Mutations in a minibinder against a bacterial plasmid stabilization system protein

A tyrosine set among acidic side chains is the most distinctive residue of the site on this target, a bacterial plasmid stabilization system protein. The site also includes aliphatic strand residues, a lysine-rich loop and part of a helix. No measurement supports the structures or affinity changes described here; all are computed predictions.

Target sequence: MKYKLIYTDSYIKRAKKYLKKHPDIVSQYEKTLKILEINPEHPSLRLHQLKGKLKKLHSVSINISYRITLEFYINEKDIILVNVCSQQPIS

Starting 67-residue minibinder: MKAKIFYFDEDEPEVVELSSDRELARVIRDIARRYKARPVKLSSSSSYQVFELRFKGEYLIEIHVVN

Backbone model:
């Protein structure tokens, strides 16, 4: 059973702006969303919870350099998309 | 109960601890009044609530609540 991806206006604006700057990852980004909808626990996504101020945010990998941050609600099978950004855990 | 308040295009939210839905409603009302925005509840479940505060039909502020 598929997960429902929830696209807020905030996310759409952020993702559009980011992907315009990084057109090379658009195909991988689209594939990542498709896998996320079908099976968010697929090993390639490396789903994990973030810490600190971002409590309750999760991360999935687009590739080694980029990620999607999201709020993951397993009981509802809902995923609220939050941002698209670089993989920079220290910076 | 925690609320993540995303202002405008800022990436990092303000995080607020809340004790009740009444307190959440007050926070939303105060922000809506400050920015002359209209709150809209986009989605909710037993686990979360998502609000947008809109000005002239466009999002200004988005609030994600973990119940």

The binder engages mainly through its strands, with its S47 and Y48 resting against that tyrosine, target Y73. All mutations are in the binder, and each mutant is made from and compared with the current lead, initially the starting design.

The first mutant combines D to Q at position 9, S to W at position 47 and E to N at position 52, and predicted affinity decreases sharply. Binder S47 originally hydrogen bonds to target E76, and binder E52 to the backbone of target D9. Tryptophan may be too bulky for the serine's place, but the mutant cannot be positioned reliably, leaving the cause uncertain.

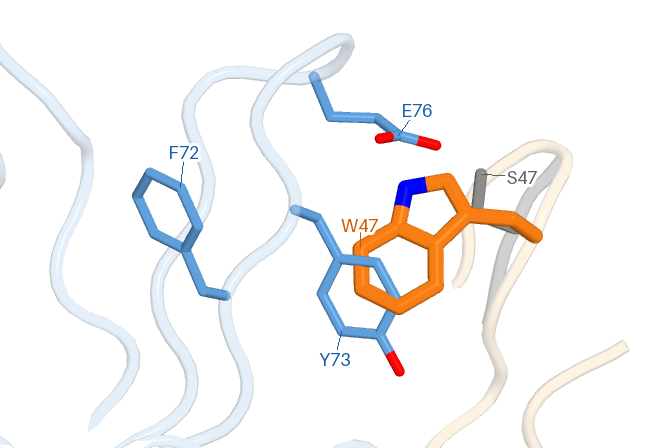
S to W at position 47, overlaid on the earlier pose, with the old side chain gray, the new one orange and target F72, Y73 and E76 blue. Only one of the repeated predictions is pictured each time, with dashes for its possible hydrogen bonds; the description keeps to bonds found in a majority of the models.

With Y to E at position 48, E to N at position 52 and Y to F at position 59, predicted affinity decreases greatly. In the current lead, Y48 lies against target Y73 and I80 and hydrogen bonds to D78, while binder Y59 covers target D9, S10 and K13. Glutamate could repel D78, although no dependable complex emerges to support this.

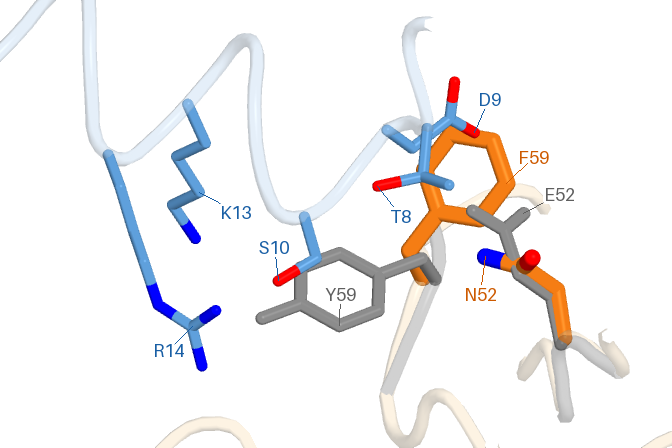
Y to F at position 59 and E to N at position 52, overlaid on the earlier pose near target D9, S10 and K13.

F to N at position 6, Y to E at position 48 and V to A at position 66 together produce a large decrease in predicted affinity. The placement is again uncertain. Losing the rings of binder F6, which contacts target V82, and binder Y48 plausibly removes useful nonpolar surface.

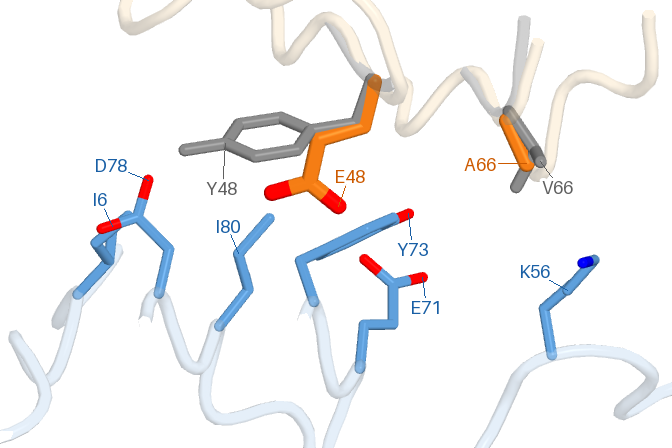
Y to E at position 48 and V to A at position 66, overlaid on the earlier pose near target K56, Y73, D78 and I80.

K to I at position 2 increases predicted affinity greatly, and this mutant becomes the current lead. The lysine has no persistent partner, and the isoleucine only grazes target K55, so contacts hardly explain the size of the gain. Removing a positive charge near the target's lysine-rich loop may help.

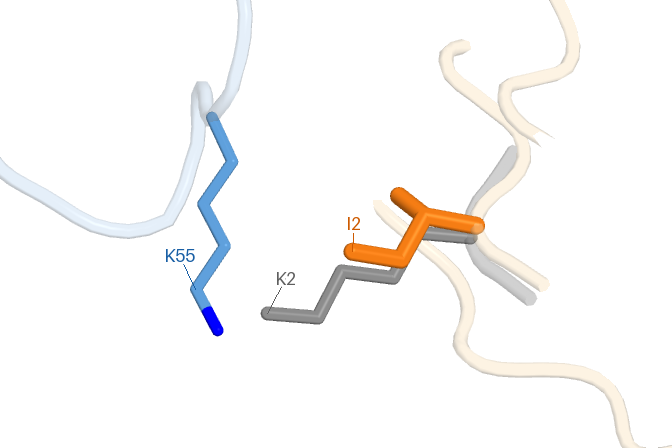
K to I at position 2, beside target K55.

The next mutant carries K to I at position 4, K to R at position 41 and V to L at position 66, and predicted affinity increases. Position 4 trades a salt bridge with target E71 and a hydrogen bond to the K55 backbone for packing against target L54 and L57. Binder L66 keeps the valine's contact with target K56 and also reaches E71, while position 41 remains unengaged. Elsewhere, binder I2 and F6 gain contacts with target K56 and R14, respectively, and binder D9 loses a salt bridge to target K13. Better nonpolar coverage of the loop is a likely explanation, though no mutation is isolated. All three are carried forward.

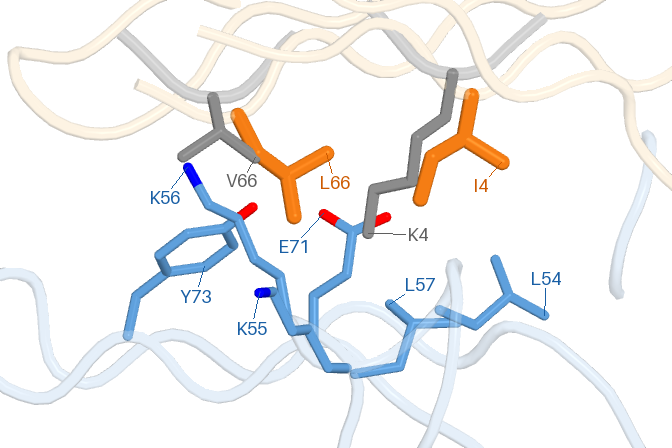
K to I at position 4 and V to L at position 66, with target L54, K56, L57 and E71.

H to I at position 64, made alone, decreases predicted affinity sharply. The histidine rests on target E71 and hydrogen bonds to it, whereas isoleucine contacts target V82 instead. Binder S45 also loses target E76, and binder I2 loses target K56. Added nonpolar contact apparently cannot replace a polar partner for the E71 carboxylate.

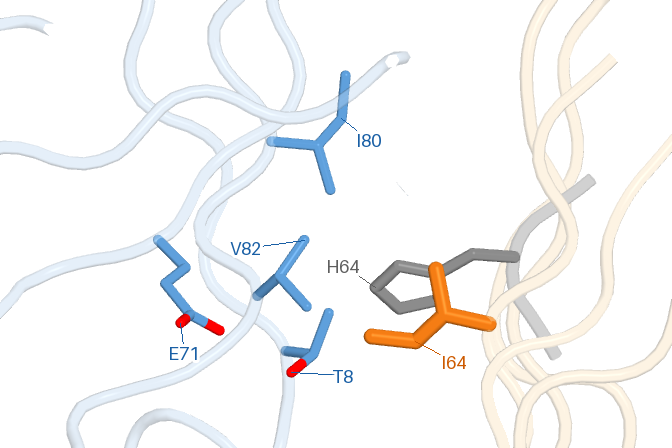
H to I at position 64, near target E71 and V82.

When S to N at position 47, E to D at position 52 and H to I at position 64 are combined, predicted affinity decreases steeply. The binder shifts on the target, and its N47 and S45 bond to target N75 in place of E76. Position 64 again gives up its bond to target E71, and the shorter D52 no longer packs against target D9.

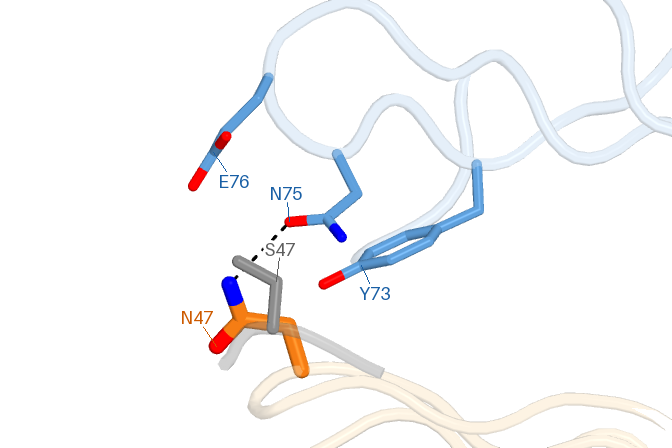
S to N at position 47, with target Y73, N75 and E76.

V to M at position 15, E to Y at position 52 and H to N at position 64 give a large decrease in predicted affinity. The original residues touch target K53, D9 and E71, respectively. Loss of the histidine may contribute, but the modelled complex is too uncertain to show what the replacements do.

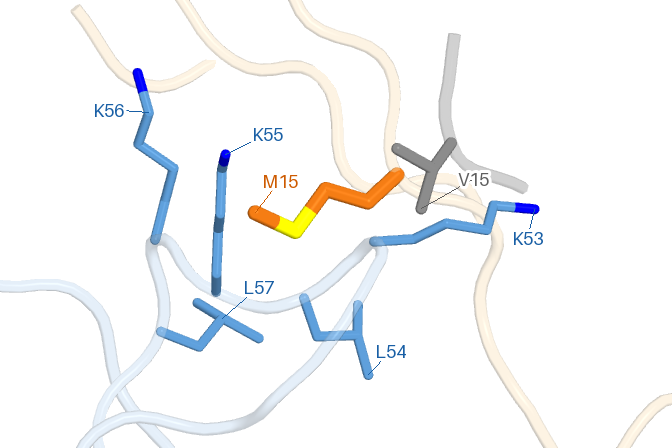
V to M at position 15, beside the target loop from K53 to L57.

For F to S at position 8, E to R at position 10 and E to D at position 52, predicted affinity increases, and all three enter the current lead. Binder S8 only brushes target K13, and position 10 has no stable contact before or after. Binder D52 stays near the like-charged target D9 but stops pressing against it, while binder R54 gains a salt bridge to that aspartate. The shorter acid may leave room for this pairing, although the other mutations could also account for the gain.

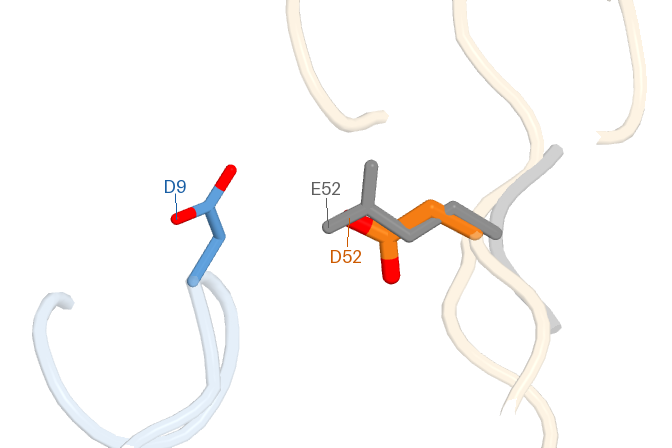
E to D at position 52, next to target D9.

A mutant with F to W at position 6, Y to V at position 48 and H to R at position 64 shows a steep decrease in predicted affinity. Binder W6 keeps target R14 but exchanges V82 for N83. Binder V48 retains target Y73 and I80 but loses E76 and the hydrogen bond to D78. Binder R64 forms a salt bridge with target E71, so a new charge pair does not by itself ensure a better prediction.

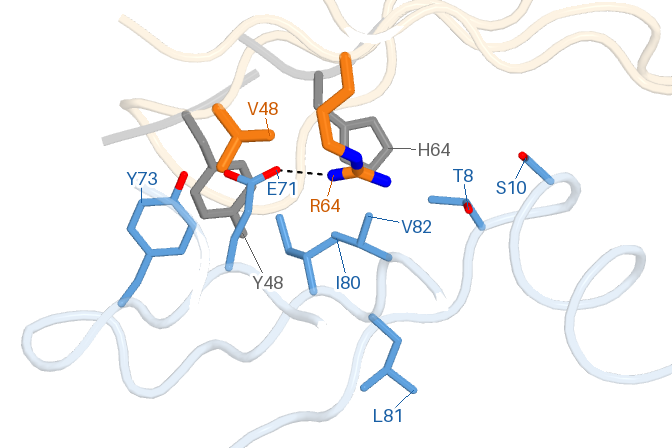
Y to V at position 48 and H to R at position 64, with target E71, Y73, I80 and V82.

S to R at position 46 leaves predicted affinity essentially unchanged, and the mutation is not retained. Either side chain only skims target E76, while binder Y48 loses its contact with that residue. Although the charges are complementary, the arginine forms no salt bridge from this loop.

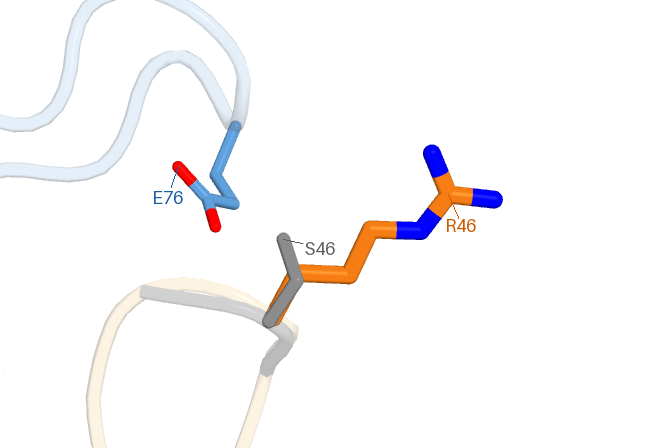
S to R at position 46, near target E76.

After E to S at position 62, predicted affinity decreases greatly. The glutamate hydrogen bonds to target T8 and S10, including the S10 backbone, whereas serine merely touches T8. Binder Y59 also loses target S10, and new packing against target I6, T8 and I80 does not compensate. A carboxylate suits the hydroxyls and backbone amides at the start of a helix, and serine probably lacks the reach and charge to substitute.

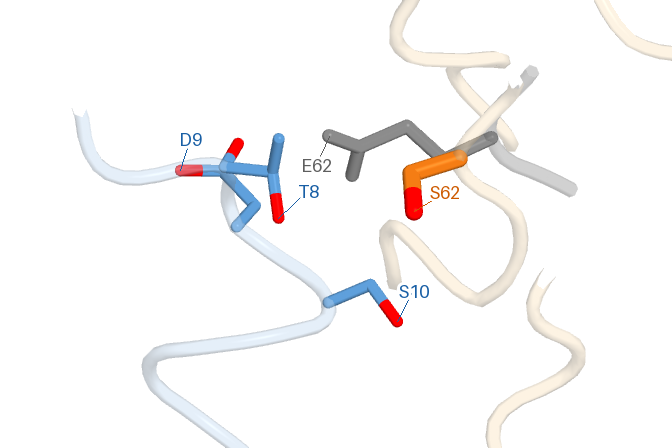
E to S at position 62, with target T8, D9 and S10.

Combining I to W at position 4, F to Q at position 6 and S to Y at position 47 decreases predicted affinity sharply. No trustworthy arrangement of the complex is found. Large rings may crowd target L54 and L57 at position 4 and target Y73 and E76 at position 47, while glutamine would be a poorer match for target V82.

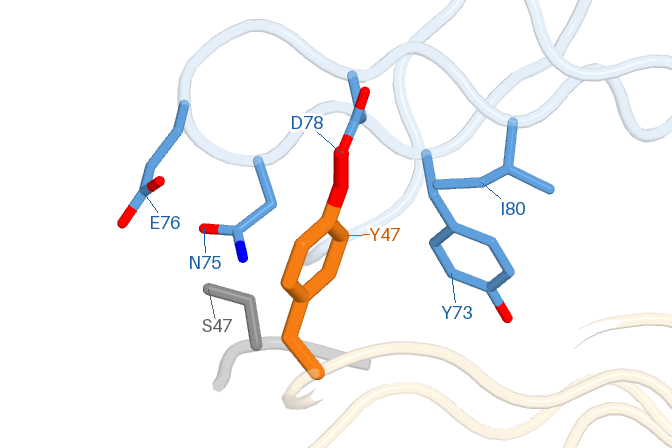
S to Y at position 47, near target Y73, N75 and E76.

With S to N at position 47, V to I at position 50 and E to S at position 62, the decrease in predicted affinity is large. Binder I50 packs more fully against target T8 and I80, and binder N47 still meets target Y73 and E76, though without the backbone hydrogen bond. Binder S62 scarcely reaches target S10. Given its effect alone, that mutation may be enough to explain the result.

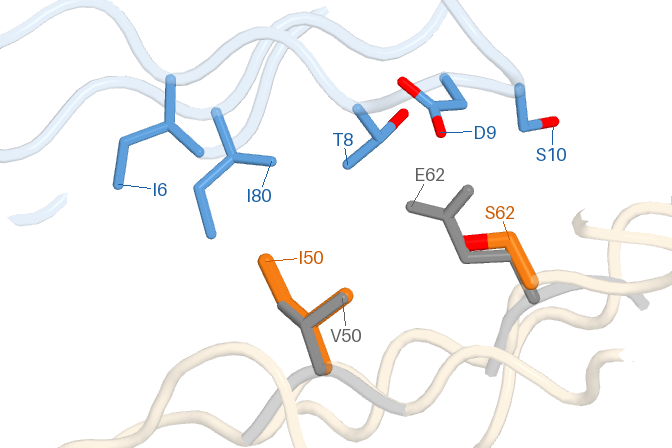
E to S at position 62 and V to I at position 50, with target T8, S10 and I80.

V to I at position 40, together with S to N at position 47 and E to S at position 62, decreases predicted affinity greatly. Position 40 stays out of steady contact. Binder S62 hydrogen bonds to target S10 but loses T8, and binder N47 and S45 move from target E76 to N75. Both polar regions are thus disturbed, and either may contribute.

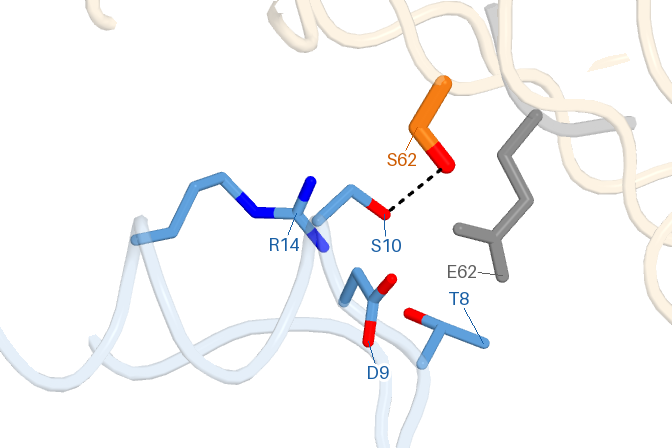
E to S at position 62, beside target T8, D9, S10 and R14.

In the mutant bearing S to Q at position 43, Y to L at position 59 and H to I at position 64, predicted affinity decreases steeply. Binder Q43 makes only glancing contact with target I6, and binder L59 keeps target D9 and S10 but loses K13. Binder I64 lacks the bond to target E71, and binder S45 again separates from target E76. This resembles the single mutation at position 64, so the cost of the leucine remains unresolved.

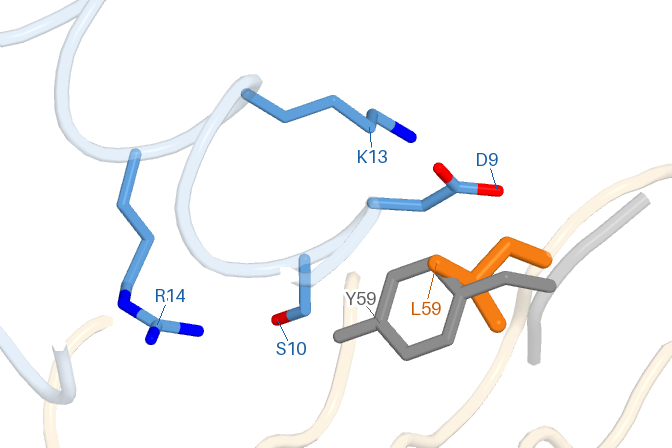
Y to L at position 59, with target D9, S10 and K13.

The best design overall is the current lead, which differs from the start by I2, I4, S8, R10, R41, D52 and L66. Its predicted affinity is far higher than that of the starting design, and its interface is modelled with confidence.

Final sequence: MIAIIFYSDRDEPEVVELSSDRELARVIRDIARRYKARPVRLSSSSSYQVFDLRFKGEYLIEIHVLN

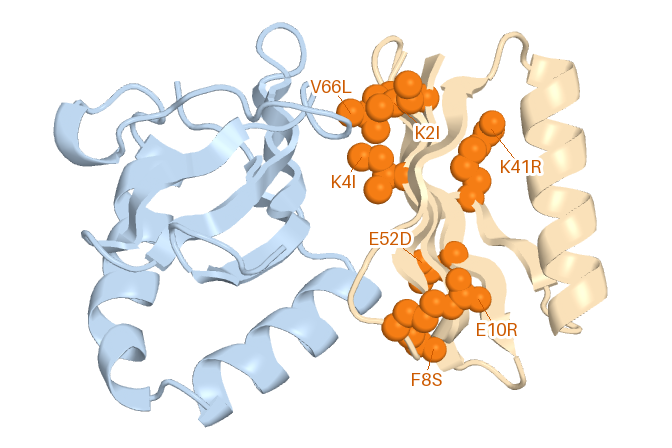
The final complex, with the target pale blue, the binder pale orange and side chains that differ from the start as orange spheres.

The predictions favor a binder that presents aliphatic side chains to the target loop from K53 to L57, as binder I2, I4, V15 and L66 do. They also favor keeping specific polar partners, namely binder E62 for target T8 and S10 and binder H64 for target E71. Single mutations support the choices at positions 2, 62 and 64, while the remaining preferences are inferred from contacts and combined mutations. Small hydroxyl side chains at binder positions 45 and 47 suit target E76, and tyrosine at position 48 spans target Y73, D78 and I80. Binder F6 covers target R14 and V82, binder Y59 lies along the helix, and binder R54 pairs with target D9 when position 52 holds the shorter acid. The predictions argue against lysine at position 2, serine at 62 and isoleucine at 64, and more tentatively against enlarging position 47 or removing the rings at positions 6 and 48.